User: The target is (5-formylfuran-3-yl)methyl phosphate synthase from Pseudomonadota.

Target sequence: MIDNLKGRRPAFLASVTSAAEASLVLAGGAGVIDCKDPSAGALGALPEAVVREIVEAVSGRLPVSATVGDLPPQPSALVEAVEHMAATGVEIVKVGFFGDDDARPAISALGKAKLGRARLVAVLMADQAPDFDLIPHFAANGFAGVMLDTANKAAGRLPTVLPASELSKFVLLARKSGLMSGLAGSLRLEDIAPLASLGSDVLGFRGALCETGRSSKLDPARVAAVRLEINRVQTIETAREKSVA

Starting binder: NPNADRAMDMLAERGVDYEEALEAVKELLEEAKEELDEDDEMVRGFLEAAKALIKKLAKKVERERQ

Here is the predicted structure of the unmutated complex.
């Protein structure tokens, strides 16, 4: 399951709110199905029953991830949330680290969480002065990956919130630590090629797939358009990797 | 299909090779038909949008050859 994230890079991560939406993005060629409620925060948690329906509908065809909500970095609350979400059968539980509080106690506690086969992916908020020094700590505590997203969707797209030099640094630090790297945050079709060139393992989408905004219905043609650009850059990145090797 | 029109605009803004895009959408369509239930409302909606996009891309390919 997690190994599918290590195929052709970048993987196309699509955020969905229901089993019906999961079926659509599965047909549209997504590489990861992400359970996230766009109306409940930046990393809003879907009800566990809905997540179980999505896991069942995907039926092992793709990795399924789920977010646990915009929670403060309180160790016991985060551990409880990730353990409950892992019990739904998702392969990946995504946990966000918001604000300025020292995250290290929570990271240590999360490293001891009872997740079964699920793995943790940390999400840092690009618009909240993210602390990249946490990346080795995620790795030391058994996290499988780290992603950038935005906490306030009005702050803009990821590339306008952090300069390319900082995004490149993030990807390189994740790789140095042996972690999967992901980039999200109101990404548009035009962002795919520049971000893929940084070597991220995953690019994440919701709003670009939707009719009018991240809380509206998914649009099959827009899903297809994003998938086409992902396919194009995957071909380019595969060729680049071969020529350097 | 207004969603297919919007998708074309997104692709045009990127300067996509329409011939490559056409072949990629055809492959996506065939994979979805083979792997998924065509009676599923969401799958059917995707197939309809993909077919509309194919028509628009084919038109662009034909015009560029002229």
């Amino acid at each position: 399951m997690i190994d599918n994230l290590k195929g052709r890079r970048p993987a196309f991560l699509a955020s969905v709110t229901s089993a019906a939406e999961a079926s659509l993005v599965l047909a549209g060629g997504a590489g990861v199905i992400d359970c996230k409620d766009p109306s409940a925060g930046a990393l809003g948690a879907l009800p566990e029953a809905v997540v179980r329906e999505i896991v069942e509908a995907v039926s092992g065809r793709l990795p399924v991830s789920a977010t646990v909500g915009d929670l403060p970095p309180q160790p016991s609350a985060l551990v409880e949330a990730v353990e409950h979400m892992a019990a739904t059968g998702v392969e990946i539980v995504k946990v966000g680290f918001f604000g300025d509080d020292d995250a290290r106690p929570a990271i240590s506690a999360l490293g001891k969480a009872k997740l079964g086969r699920a793995r943790l992916v940390a999400v840092l908020m690009a618009d909240q002065a993210p602390d990249f020094d946490l990346i080795p700590h995620f790795a030391a505590n058994g996290f499988a990956g780290v992603m950038l997203d935005t906490a306030n969707k009005a702050a803009g797209r990821l590339p306008t919130v952090l300069p390319a030099s900082e995004l490149s640094k993030f990807v390189l630090l994740a790789r140095k630590s042996g972690l999967m790297s992901g980039l999200a945050g109101s990404l548009r079709l035009e962002d795919i090629a520049p971000l893929a060139s940084l070597g991220s393992d995953v690019l994440g989408f919701r709003g670009a797939l939707c009719e009018t905004g991240r809380s509206s219905k998914l649009d099959p043609a827009r899903v297809a358009a994003v998938r086409l650009e992902i396919n194009r850059v995957q071909t380019i990145e595969t060729a680049r990797e071969k020529s350097v090797a | 299909n207004p969603n297919a029109d919007r998708a074309m605009d997104m692709l045009a803004e990127r300067g996509v090779d329409y011939e490559e895009a056409l072949e990629a959408v055809k492959e996506l369509l065939e994979e979805a038909k083979e792997e998924l239930d065509e009676d599923d409302e969401m799958v059917r909606g995707f197939l309809e949008a993909a077919k509309a996009l194919i028509k628009k891309l084919a038109k662009k390919v034909e015009r560029e050859r002229q």

Model: All structures and outcomes here come from computation rather than measurement, so they are plausible but unconfirmed.

User: The first trial replaces A with F at position 21, in the binder's second helix. What happens?

Model: It comes out far behind the starting design in the prediction. A21 only grazes the target's L228, and with F21 the binder has no reliable placement. The ring may be too bulky here.

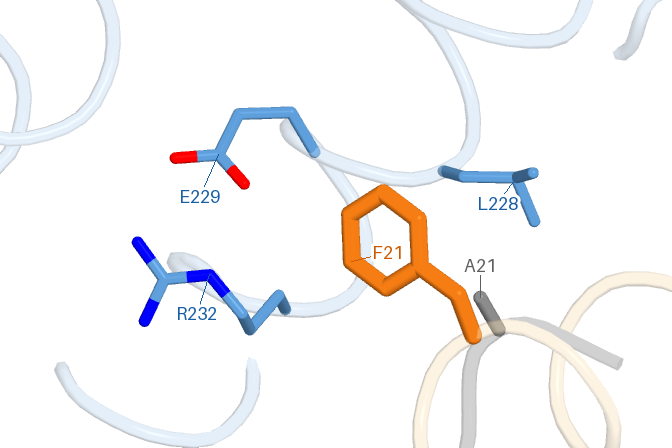
A to F at position 21, with the old side chain in gray, the new one in orange and target residues L228, E229 and R232 in blue. The close-ups each come from a single predicted structure, whose polar contacts are dashed; the text follows the consensus of the predictions, so the two can differ.

User: What about R to Y at position 14, in the first helix?

Model: This is predicted to be very harmful. R14 lies against the target's L189 and E190 and forms a salt bridge with E229, though it sits near the similarly charged R232. Tyrosine cannot form that bridge, and the binding arrangement becomes uncertain.

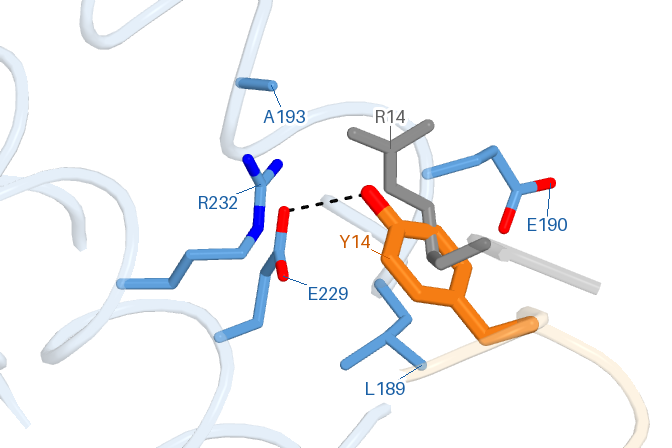
R to Y at position 14, near target residues L189, E190, E229 and R232.

User: And N to Y at position 3, with V to F at position 25?

Model: Predicted binding diminishes sharply. The binder's N3 rests on the target's D219, and its V25 on L228. With both rings installed, no dependable pose emerges. Crowding is plausible, but either replacement could be responsible.

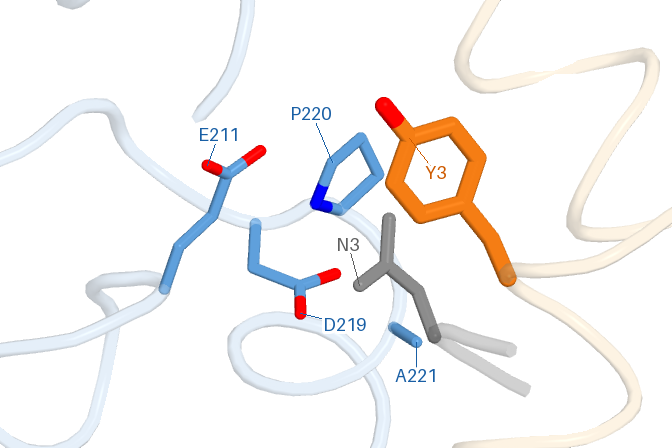
N to Y at position 3, beside target residues D219, P220 and A221.

User: How does A to G at position 4 fare?

Model: It is predicted to be harmless, with no real gain. Both residues just brush the target's A221, so the methyl group seems to contribute little. The starting design remains the running best.

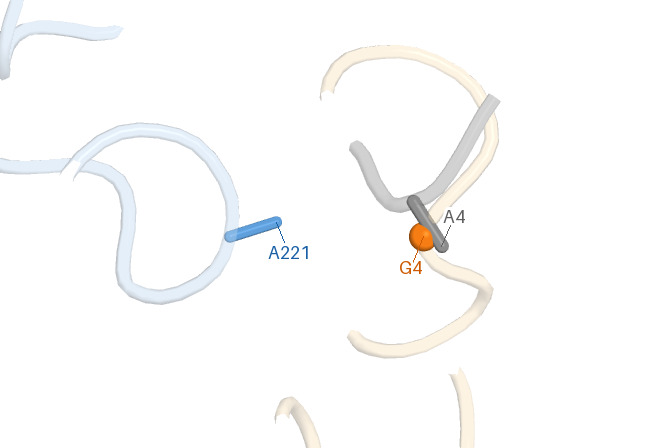
A to G at position 4, beside the target's A221.

User: Next is R to H at position 14.

Model: It comes out behind in the prediction. H14 still meets the target's L189 and E190, but has a hydrogen bond to E229 in place of the salt bridge. A mostly neutral ring may suit this acidic patch less well.

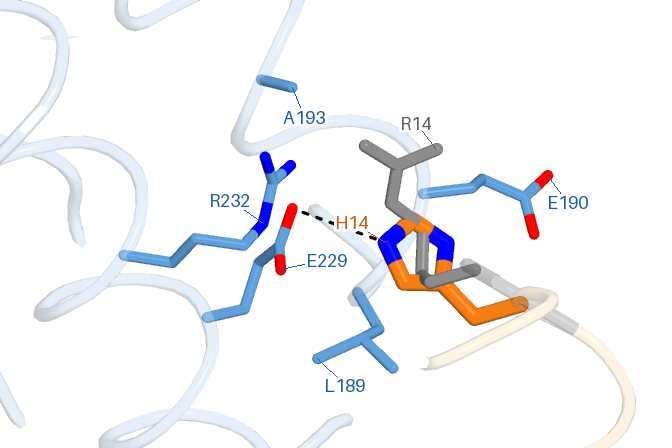
R to H at position 14, near target residues L189, E190, E229 and R232.

User: What does V to A at position 25 do?

Model: It is predicted to boost binding and becomes the running best. A25 keeps valine's contact with the target's L228. The binder's L28 gains contact with the target's A224, while the binder's L11 leaves L228. A smaller side chain may let the second helix settle more comfortably.

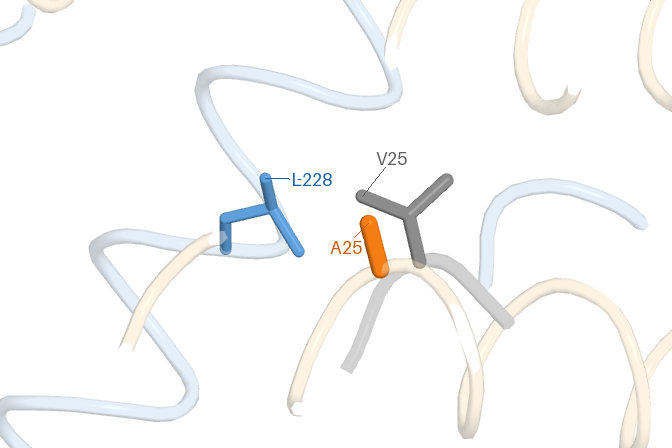
V to A at position 25, against the target's L228.

User: On that design, what about R to N at position 14?

Model: It comes out far ahead in the prediction and is carried forward. N14 still touches the target's L189 and trades the salt bridge with E229 for a hydrogen bond. The E190 contact goes, as does the positive charge near R232. Relief of that repulsion may help, but cannot be the whole explanation, since histidine also avoids it.

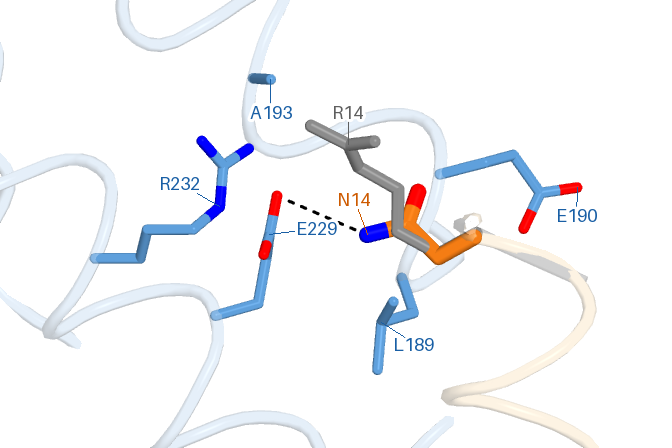
R to N at position 14, near target residues L189, E190, E229 and R232.

User: Now L to W at position 28 and A to F at position 32, both in the second helix?

Model: The pair is predicted to be very harmful. The binder's L28 fits against the target's A224 and R227, while its A32 skims A27. The variant cannot be placed with confidence, perhaps because one or both rings lack room.

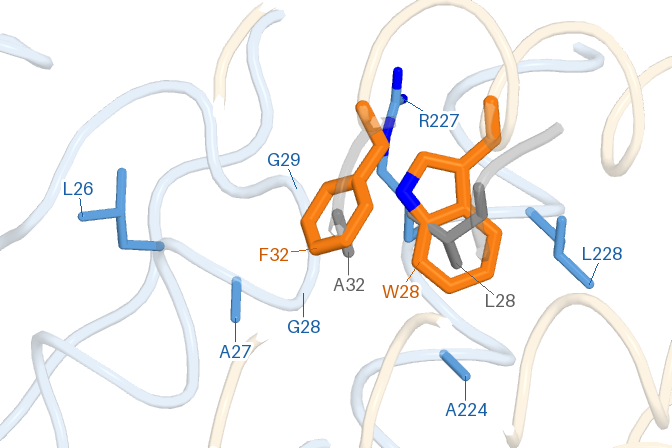
L to W at position 28 and A to F at position 32, near target residues A27, A224 and R227.

User: And R to Y at position 6, with A to S at position 49 in the third helix?

Model: This falls far behind in the prediction, with no trustworthy pose. The binder's R6 forms a salt bridge with the target's D219, despite nearby R222, and its A49 sits on P220 and A221. Losing the bridge or putting a hydroxyl on that nonpolar patch could each be costly.

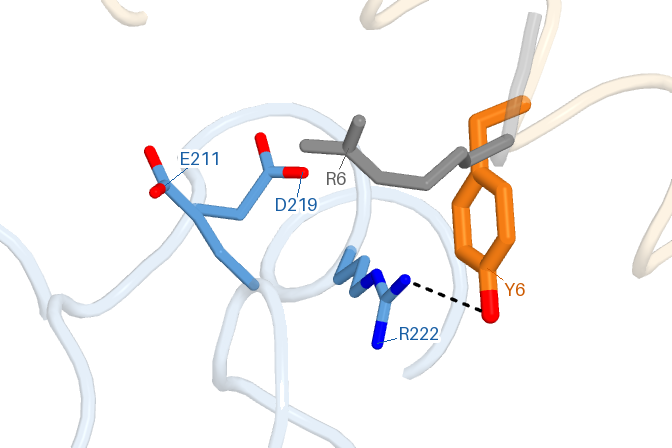
R to Y at position 6, near target residues E211, D219 and R222.

User: How about M to E at position 42, in the third helix?

Model: A large drop in binding is predicted. Like methionine, E42 touches the target's A20 and L24, so the contacts alone don't explain it. A charge may be a poor match for those nonpolar residues in this design.

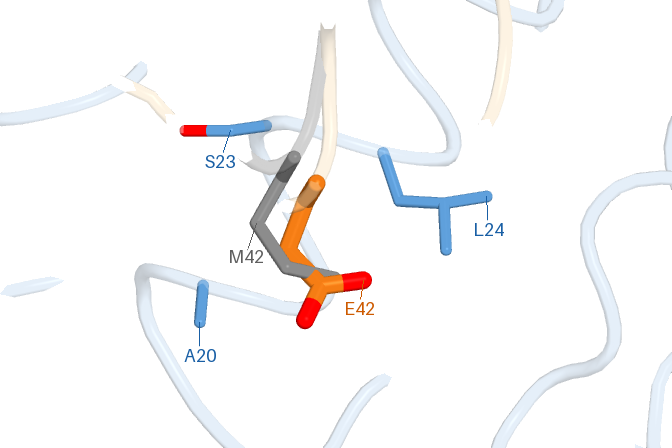
M to E at position 42, beside target residues A20, S23 and L24.

User: What about A to E at position 24 and E to I at position 31?

Model: Together they are predicted to diminish binding greatly. The binder's A24 lightly touches the target's L228 and N231, and E24 adds only a glancing contact with R232. The binder's E31 grazes the target's R227, whereas I31 has no lasting contact. Such faint contacts don't reveal which replacement matters.

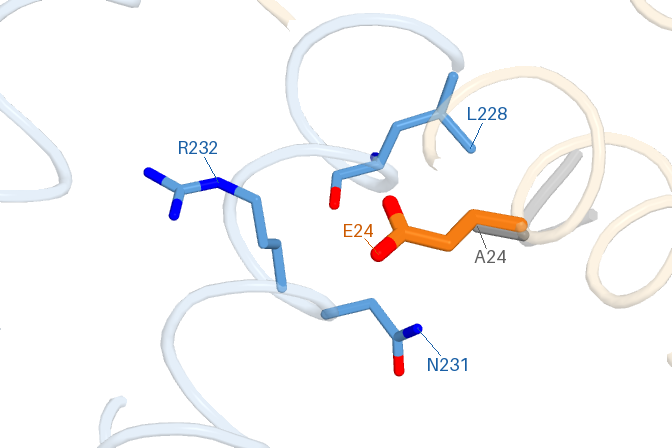
A to E at position 24, near target residues L228, N231 and R232.

User: And E to Q at position 20?

Model: That is predicted to be harmful. Both side chains lie against the target's R232, but glutamine lacks the complementary charge. That loss may outweigh a new hydrogen bond from the binder's D40 to the target's S23.

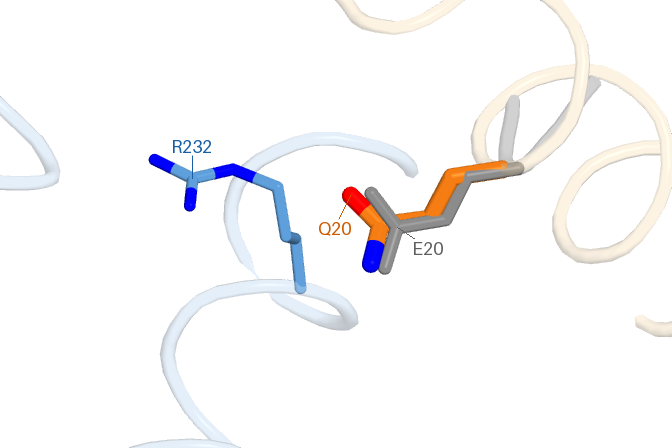
E to Q at position 20, beside the target's R232.

User: What happens with A to E at position 25?

Model: The variant ends up far behind in the prediction and has no clear binding arrangement. Where A25 nestles against the target's L228, glutamate would bring both bulk and charge to a nonpolar surface.

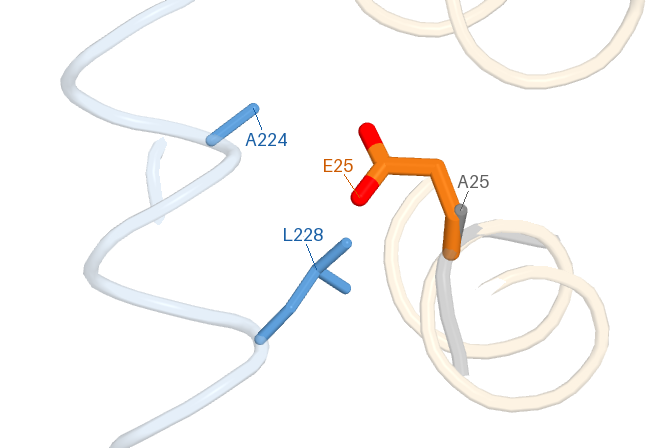
A to E at position 25, overlaid on the earlier design's pose, with target residues A224 and L228.

User: And A to D at position 32?

Model: It is predicted to be very harmful. A32 brushes the target's A27, while D32 makes no stable contact. The binder's A24 now rests on the target's L228 and N231, and its E27 hydrogen-bonds to N231. However, its N3 leaves the target's D219 and its L28 leaves A224. Aspartate, which is poor at forming helices, may be shifting the fit.

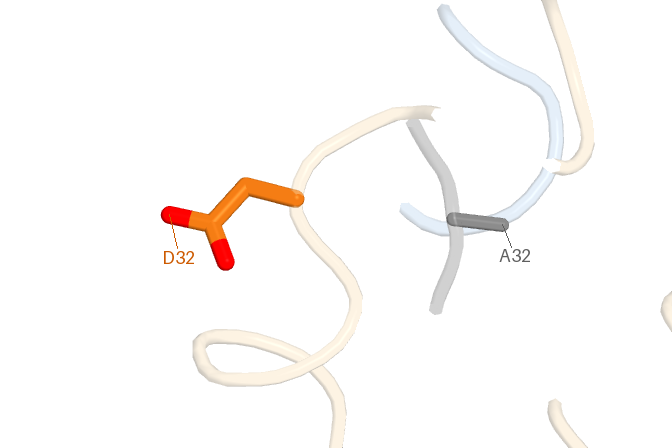
A to D at position 32, with the old binder overlaid on the new pose and no target residue near enough to draw.

User: How do M to K at position 42 and F to Y at position 46 fare?

Model: They are predicted to diminish binding severely, leaving the pose unresolved. The binder's M42 covers the target's A20 and L24, and its F46 lies across A27, G28, P220 and A224. Both replacements add polarity to nonpolar contacts, and their effects cannot be separated.

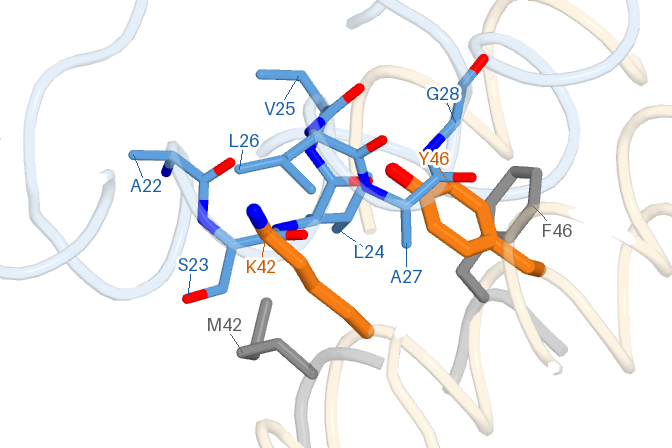
M to K at position 42 and F to Y at position 46, overlaid on the earlier design's pose, with target residues including L24, A27 and G28.

User: What about M to E at position 42 with A to M at position 49?

Model: This comes out ahead in the prediction, and both replacements join the running best. E42 keeps the target's A20 and L24 and adds S23. M49 keeps P220 and reaches A224 instead of A221. Elsewhere, the binder's R6, L11 and A24 gain contact with the target's A221, L228 and N231, respectively, and R6 moves away from R222. The binder's N3 and M10 lose the target's D219 and L189. Since E42 alone is predicted to be very harmful, the gain appears to depend on M49, perhaps through its longer nonpolar reach.

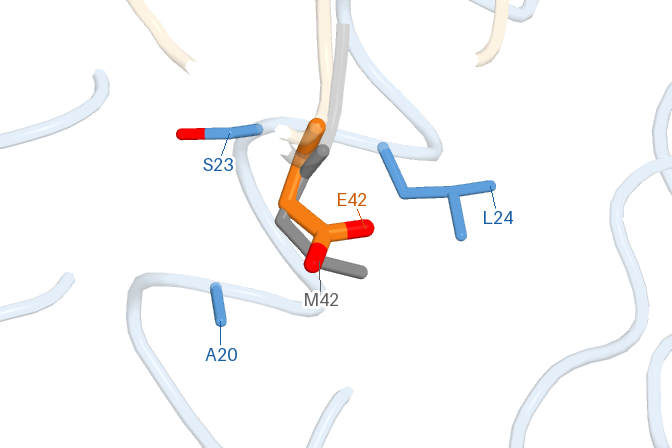
M to E at position 42, beside target residues A20, S23 and L24.

User: And N to R at position 14?

Model: Here it is predicted to be helpful, and it is kept. In this design N14 only touches the target's L189. R14 holds that contact and restores the salt bridge with E229, although the binder's L11 loses the target's A225. This reverses the earlier preference, possibly because the adjusted fit lets arginine reach E229 without approaching R232.

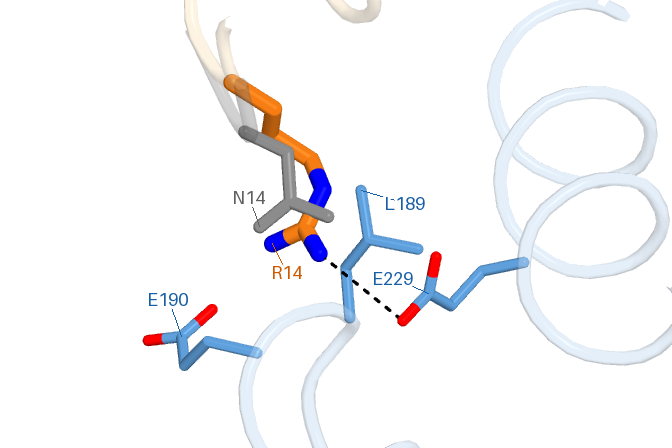
N to R at position 14, near target residues L189, E190 and E229.

User: What does M to A at position 49 do?

Model: It comes out far behind in the prediction, so M49 stays. Alanine keeps the target's P220 but falls back from A224 to A221. The binder's M10 and A25 regain the target's L189 and L228, but its N3, R6 and A24 lose P220, A221 and N231, and R6 again nears R222. This isolates M49 as important, at least alongside E42.

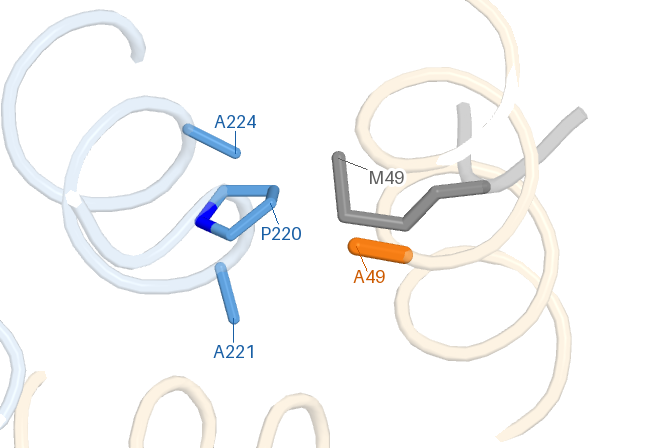
M to A at position 49, near target residues P220, A221 and A224.

User: Which design is best overall?

Model: It carries V to A at position 25, M to E at position 42 and A to M at position 49, with the original R14 restored. It comes out far ahead of the start in the prediction, with a confidently modelled interface.

Final binder: NPNADRAMDMLAERGVDYEEALEAAKELLEEAKEELDEDDEEVRGFLEMAKALIKKLAKKVERERQ

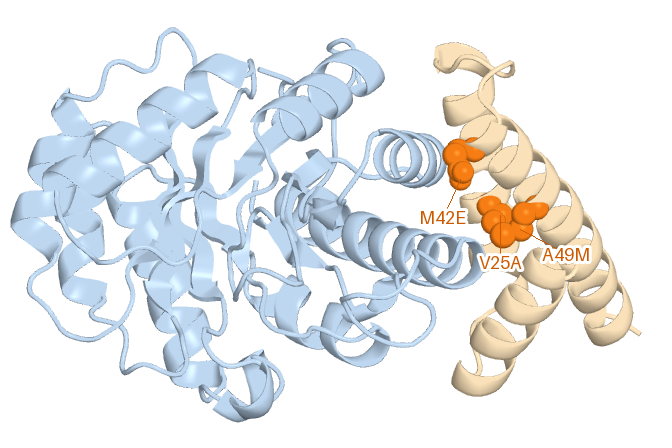
The whole final complex, with the target in pale blue, the binder in pale orange and the side chains that differ from the start as orange spheres.

User: What does this target want from a binder?

Model: The predictions favor a nonpolar center with well-placed charges around it. The binder's F46 covers the target's A27, G28, P220, V223 and A224, and a long nonpolar side chain at position 49 extends that cover over P220 and A224. The binder's A7, M10 and L11 line the target helix from A221 to L228. Its L28 meets the target's G28 and R227, and its L36 and V43 meet A27.

At the edges, the favored design pairs the binder's R6 with the target's D219 and its R14 with E229, while its D40 hydrogen-bonds to S23. Position 14 prefers arginine or asparagine depending on the surrounding fit, and position 20 prefers glutamate to glutamine. Glutamate at position 42 is favored only alongside M49.

The predictions also favor alanine at binder positions 21, 25 and 32. They argue against a bulky ring at 21, tyrosine or histidine at 14, and acidic side chains at 25 or 32. Aromatic replacements at 3, 6, 25, 28, 32 and 46 also deserve caution, though each is tested only as part of a pair.